The target is a putative squalene/phytoene synthase from Dothideomycetes, possibly a single domain of it. Its binding site is a mostly helical surface of aromatic and aliphatic side chains, with charged and polar residues among them.

Target sequence: MPLNYDSPSFTLQTFIPPHARDAYLAIRAFNIDVARVADQTSNTTVGRMRMQFWRDAVTRALQGSPPKEPVAVLLAHAAESLNARTGGHARLGKSWFLRIISEREKALGNPPFANLAALESLCH

The starting design is a 64-residue minibinder with two helices: MSSSSSSSSKKEKILNIIESKLSFKIIAQVIMAESGGNSKKARKEIKKIYKAMLKEMKKVLKEQ

A model of the two together, with the target as the first chain:
Amino acid sequence: MPLNYDSPSFTLQTFIPPHARDAYLAIRAFNIDVARVADQTSNTTVGRMRMQFWRDAVTRALQGSPPKEPVAVLLAHAAESLNARTGGHARLGKSWFLRIISEREKALGNPPFANLAALESLCH
Amino acid sequence: MSSSSSSSSKKEKILNIIESKLSFKIIAQVIMAESGGNSKKARKEIKKIYKAMLKEMKKVLKEQ
Repeated sequence: MPLNYDSPSFTLQTFIPPHARDAYLAIRAFNIDVARVADQTSNTTVGRMRMQFWRDAVTRALQGSPPKEPVAVLLAHAAESLNARTGGHARLGKSWFLRIISEREKALGNPPFANLAALESLCH
Repeated sequence: MSSSSSSSSKKEKILNIIESKLSFKIIAQVIMAESGGNSKKARKEIKKIYKAMLKEMKKVLKEQ
């Protein structure tokens, strides 16, 4: 089973410093699981319920009380590691994780990207 | 429907790009936090990651 199915050997992960690698791993695992909701649900109501699970899981994980979900445990580990290394001064914020969930949720039962041209223009 | 399959592929590419941009913001916050919030080395490191991300995204969008 290849772990690098979406990247060449010289990729973004080669730039990640050692102290951020736990967070990077957790984020990649989170992104994979949230992306799979669309493939694993044919009913958008069920899909949105799965997205609410992930919102709760992220919130709880970053507060130190993850549900019994492997990715939520990884997120909790990354958050606790950051907090410990910064002497309690930094916490991993949930806002960008919640934004990732919301963007995937918008795509569930709707062709959200008739805006493909608009997003493609971000690279011009 | 083959066109919906093609549209689904483009949708996934765009979602992956948005996801990458948002993930970068999280990683940048971690790197900056470890540095105490204002390290010149941390800012250079974040800038290298951002540039690498932008180059990869441009390749994905142009290599249809």

All structures here are computed rather than measured, so read every effect on binding as a prediction. Mutations are always in the binder, and each design is built from and compared with the incumbent, the best design so far.

Is combining Lys25Phe, Ile26Met and Glu45Phe deleterious to binding? On the first helix, Lys25 touches target Trp96, and Ile26 nestles against target Ile27, Trp96 and Phe97; on the second, Glu45 grazes target Pro17. Yes, it is predicted to be deleterious. The binder shifts: Phe25 has no steady partner, Met26 moves toward target Ala20, Tyr24 and Leu82, and Phe45 finds target Phe15. Leaving the aromatic pair may be the cost, though no mutation is isolated.

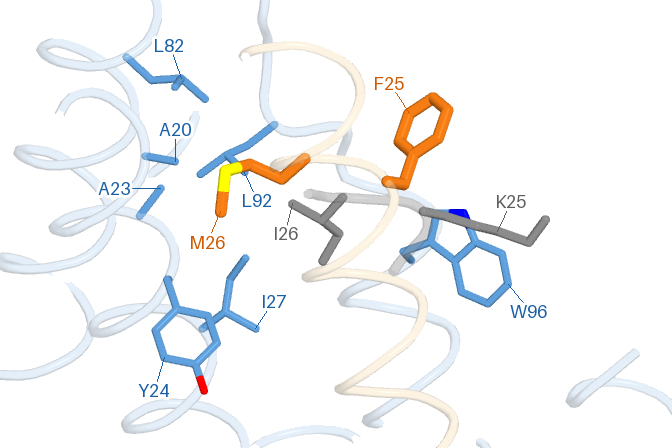
Ile26Met and Lys25Phe near target Tyr24, Leu82 and Trp96, with old side chains gray, new ones orange and target residues blue. Only one of the repeated predictions is pictured each time, with dashes for its possible hydrogen bonds; some don't hold up in repeat predictions, and the text doesn't count them.

Does Glu19Thr weaken binding, given that this first-helix glutamate hydrogen-bonds to target Asn31 and forms a salt bridge with target Arg104? No, predicted binding is about unchanged, and the incumbent stays. Thr19 hydrogen-bonds to the same arginine and rests against target Ile100, which plausibly compensates.

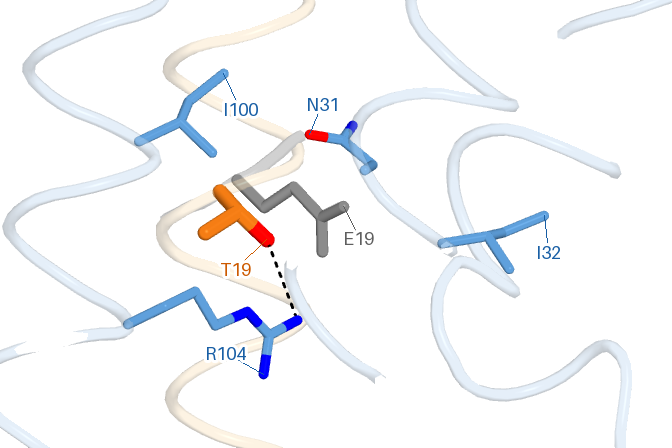
Glu19Thr with target Asn31, Ile100 and Arg104.

Would Ile26Ala, trimming the side chain that meets target Ile27, Trp96 and Phe97, make binding worse or better? Far worse, in the prediction. The binder can no longer be placed reliably, suggesting that a methyl group is too small to anchor it on this hydrophobic patch.

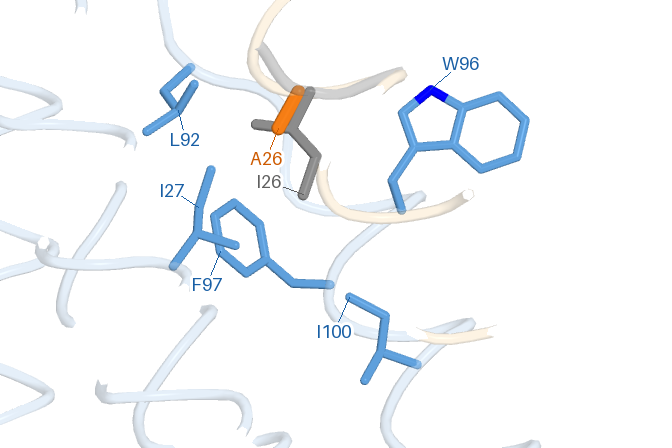
Ile26Ala laid onto the earlier pose, beside target Ile27, Trp96 and Phe97.

What would you anticipate from Leu22Tyr, where the first helix lies against target Trp96, Arg99 and Ile100? An improvement is predicted, and this design becomes the incumbent. Tyr22 keeps those partners, while binder Ile14 and Leu15 gain target Cys123 and Leu119, respectively. The broader ring probably fills the space between tryptophan and arginine better.

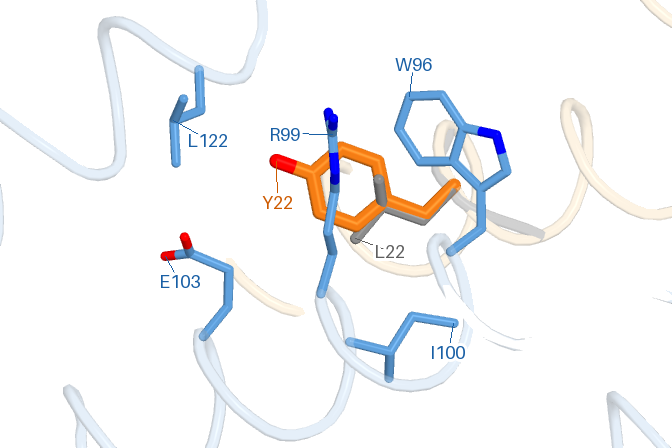
Leu22Tyr among target Trp96, Arg99 and Ile100.

Do Ile49Leu, Ala52Gly and Lys59Glu, all on the second helix, give better affinity than the incumbent's? Ile49 touches target Phe15 and Ile16, Ala52 shares that phenylalanine, and Lys59 has no lasting contact. No, predicted affinity is poorer. Leu49 meets target Leu12 and Phe15, Glu59 hydrogen-bonds to target Thr11, and Gly52 hardly reaches the surface. Glycine may loosen both packing and helix, but its share is unknown.

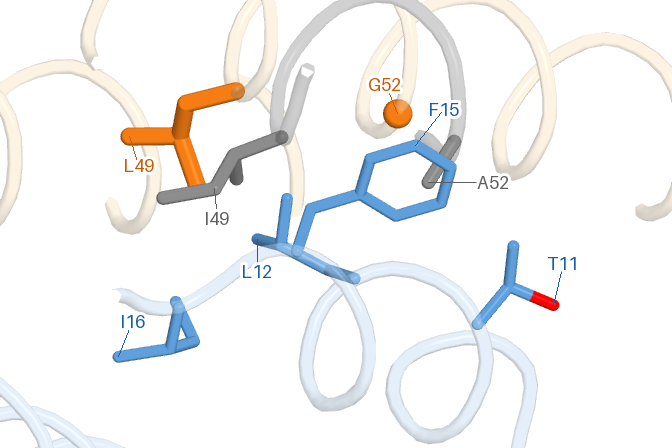
Ile49Leu and Ala52Gly near target Leu12, Phe15 and Ile16.

Are Lys11Gln, Asn16Gln and Ile17Val together deleterious? Early in the first helix, Lys11 contacts target Pro111 and Leu116, Asn16 hydrogen-bonds to target Arg104, and Ile17 touches target Cys123. No, they are computed to be neutral, and are not kept. The replacements only brush the target, so the original contacts seem dispensable in this setting.

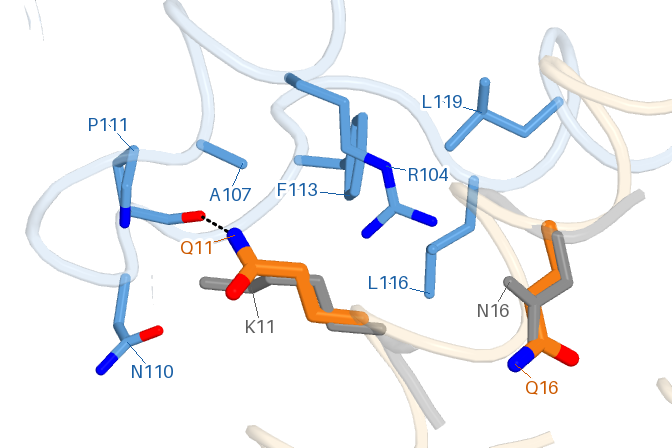
Lys11Gln and Asn16Gln with target Arg104, Pro111 and Leu116.

Does Ser23Ile, replacing a mid-helix hydrogen bond to target Asn31, make a weaker binder? Yes, the model predicts a weaker one. Ile23 presses against target Ser9, Ile27 and Asn31, but the added packing apparently fails to repay the loss of a small polar partner for the asparagine.

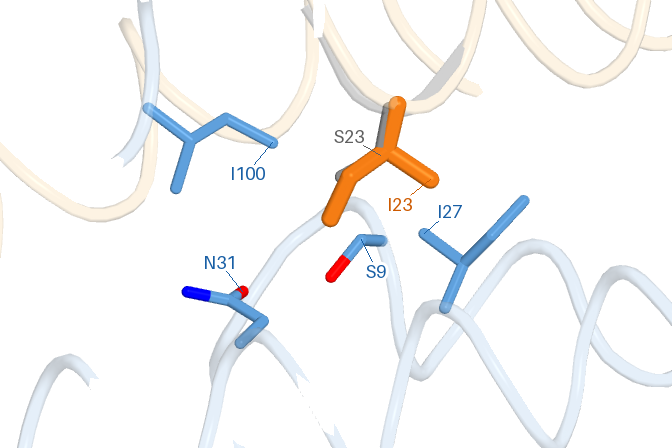
Ser23Ile beside target Ser9, Ile27 and Asn31.

Would Glu12Gln, Leu15Glu and Lys21Trp make binding worse or better? Along the first helix, Glu12 pairs with target Arg104, Leu15 contacts target Glu103, Ala107 and Leu119, and Lys21 hydrogen-bonds to the backbone of target Cys123. Neither, by prediction, so the incumbent stands. In a shifted pose, Gln12 disengages, Trp21 leans on the cysteine, and Glu15 takes over the salt bridge, perhaps offsetting the losses.

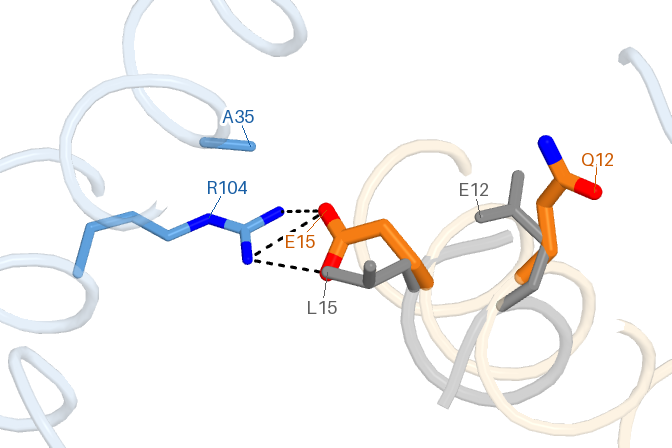
Leu15Glu and Glu12Gln near target Ala35 and Arg104, with the old binder laid onto the new pose.

What outcome would you expect from Ile27Leu, Gln29Ile and Lys48Phe? Binder Ile27 sits against target Ala23, Tyr24 and Ile27, Gln29 skims target Trp96, and second-helix Lys48 lies on target Phe15. A steep decline is predicted. No trustworthy pose emerges, so contacts cannot reveal the cause.

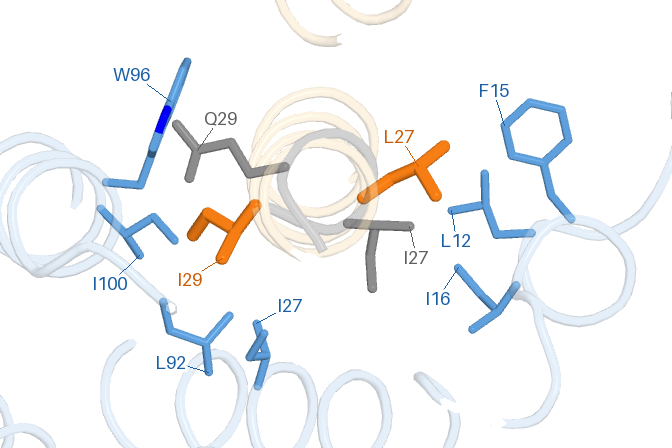
Ile27Leu and Gln29Ile with target Phe15, Ile27 and Trp96.

Does Ile14Thr, at a first-helix position touching target Leu119, Glu120 and Cys123, improve affinity? No, modelled affinity is about equal, and isoleucine stays. Thr14 makes no persistent contact, which suggests this packing contributes little.

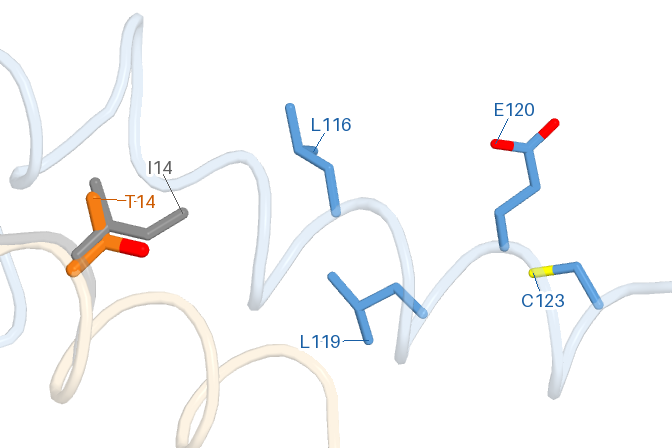
Ile14Thr near target Leu119, Glu120 and Cys123.

Is the set Leu15Ala, Ile26Leu and Glu56Lys harmful to binding? Leu15 touches target Glu103, Ala107 and Leu119, Ile26 occupies the patch around target Trp96, and second-helix Glu56 meets target Pro8. Yes, the predicted harm is large. Ala15 contacts target Glu103 and Arg104, Leu26 keeps its patch and adds target Leu92 and Gly93, and Lys56 meets target Thr11. Lost bulk at 15, altered shape at 26 or reversed charge at 56 could each contribute.

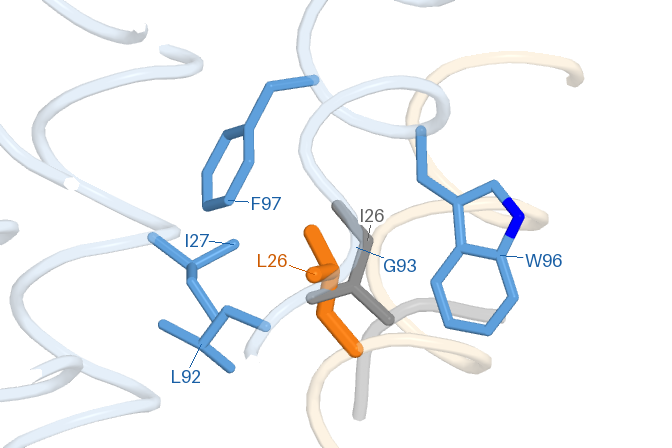
Ile26Leu among target Ile27, Leu92, Trp96 and Phe97.

Do Lys11Glu, Tyr22Phe and Ala33Leu weaken binding? Lys11 contacts target Pro111 and Leu116, Tyr22 lies against target Trp96, Arg99 and Ile100, and Ala33, late in the first helix, grazes target Leu82, Thr86 and Ala90. Yes, computed binding is much weaker. The pose changes, with Glu11 on target Ala107, Leu33 on target Thr86 and His89, and Phe22 displaced toward target Leu92 and Phe97. The tyrosine hydroxyl may help position the ring, but the accompanying mutations prevent a firm conclusion.

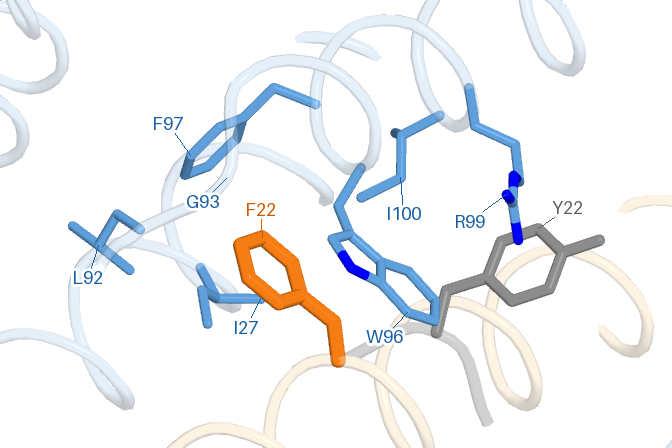
Tyr22Phe with target Leu92, Trp96, Phe97 and Arg99.

Would Lys21Tyr, removing the lysine that hydrogen-bonds to the backbone of target Cys123, worsen or improve binding? Neither is predicted, and the incumbent remains. Tyr21 settles on target Leu122, seemingly an even trade of a polar contact for a hydrophobic one.

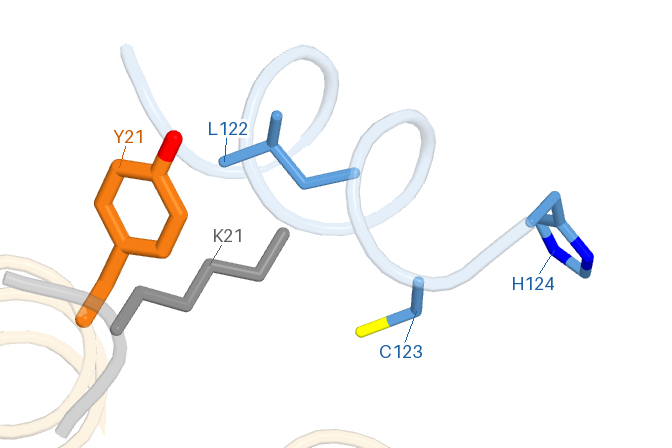
Lys21Tyr beside target Leu122, Cys123 and His124.

What would you anticipate from Ile27Leu alone, facing target Ala23, Tyr24 and Ile27? Essentially no change is predicted, and it is not adopted. Leu27 retains the tyrosine and isoleucine contacts, as suits a similar hydrophobe. The earlier steep decline therefore probably involves Gln29Ile, Lys48Phe or the combination.

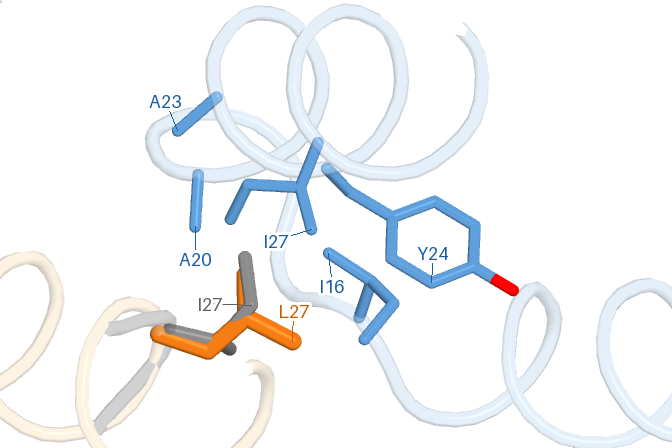
Ile27Leu against target Ala23, Tyr24 and Ile27.

Do Lys10Arg, Ile18Arg and Ile31Leu raise affinity above the incumbent's? On the first helix, Lys10 pairs with target Glu120, Ile18 sits among target Glu103, Leu119, Leu122 and Cys123, and Ile31 touches target Pro17. No, expected affinity is poorer. Arg10 moves to target Leu116, Leu31 keeps the proline, and Arg18 forms a salt bridge with target Glu103 but loses its hydrophobic partners. That exchange is a plausible, unproven cause.

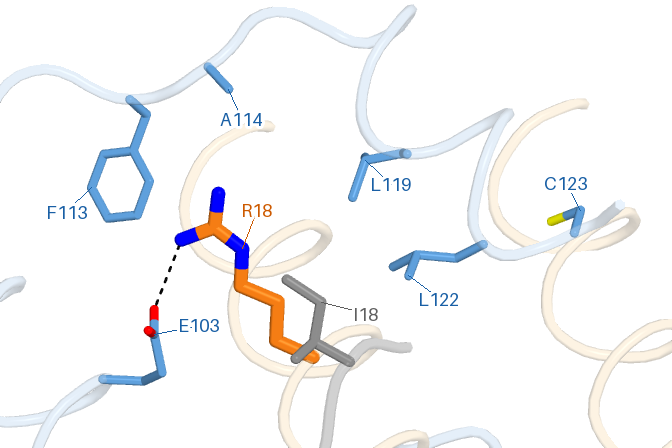
Ile18Arg with target Glu103, Leu119, Leu122 and Cys123.

Is combining Lys11Gln, Lys21Tyr and Lys59Glu deleterious? Lys11 touches target Pro111 and Leu116, Lys21 bonds to target Cys123, and Lys59 lacks a steady partner. No, it is predicted to be advantageous, and all three mutations enter the incumbent. Gln11 hydrogen-bonds to target Asn115, which binder Ile14 and Leu15 now also touch; Tyr21 meets target Leu122, and Glu59 stays free. Each mutation has appeared before without a gain, so the benefit probably depends on their combination.

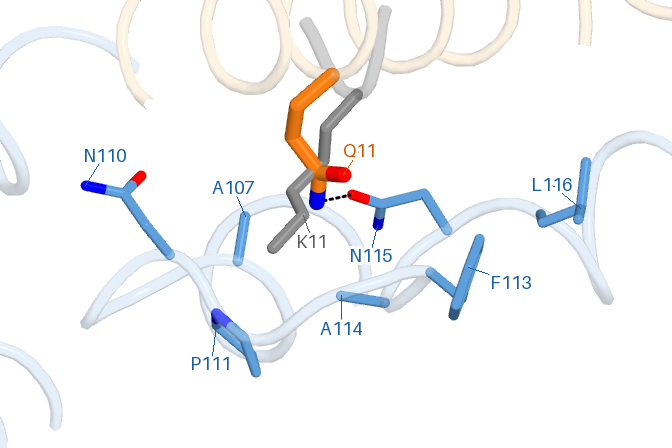
Lys11Gln near target Pro111, Asn115 and Leu116.

Does Asn16Gln, lengthening the side chain that hydrogen-bonds to target Arg104, weaken this incumbent? Yes, predicted binding is weaker. Gln16 only skims target Pro2 and Arg104, and nearby packing against target Asn115 and Ala118 disappears. Since the same mutation belongs to an earlier neutral set, its cost seems to depend on context.

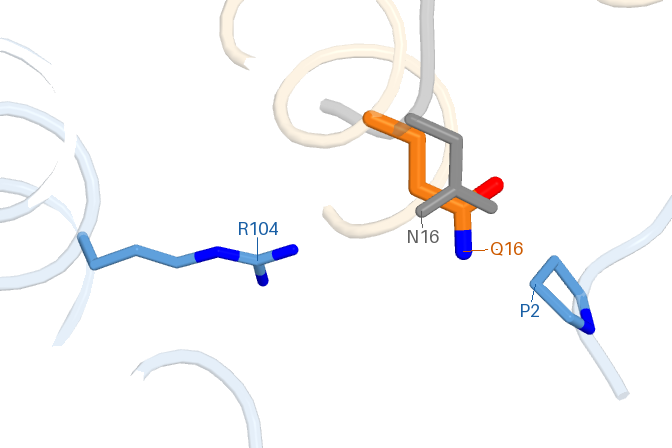
Asn16Gln with target Pro2 and Arg104.

The best design overall carries Lys11Gln, Lys21Tyr, Leu22Tyr and Lys59Glu, and is predicted to bind better than the start, with a confidently modelled interface: MSSSSSSSSKQEKILNIIESYYSFKIIAQVIMAESGGNSKKARKEIKKIYKAMLKEMKEVLKEQ

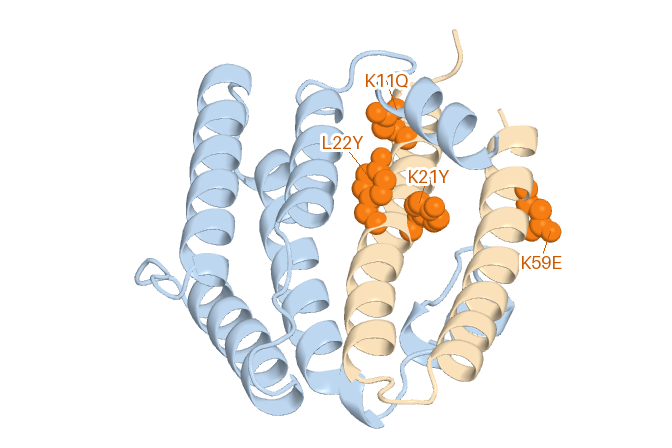
The final complex, with the target pale blue, the binder pale orange and side chains that differ from the start as orange spheres.

For this target, the predictions favor a helix with a continuous hydrophobic face. At its center, binder Ile26 supplies branched bulk against target Trp96 and Phe97, and Tyr22 lays a ring along target Trp96, Arg99 and Ile100. Binder position 27 accepts isoleucine or leucine, and position 18 appears to prefer a hydrophobe. Around this core, the predictions favor short polar side chains, Ser23 for target Asn31 and Asn16 for target Arg104, with acidic residues near that arginine. Gln11, Tyr21 and Glu59 help as a set, while binder positions 14, 19 and 21 each tolerate a substitution.

The clearest things to avoid are shrinking Ile26 to alanine and putting a bulky hydrophobe at 23. Glycine at 52, arginine at 18, phenylalanine at 22, and methionine or leucine at 26 are also suspect, though they are seen only alongside other mutations.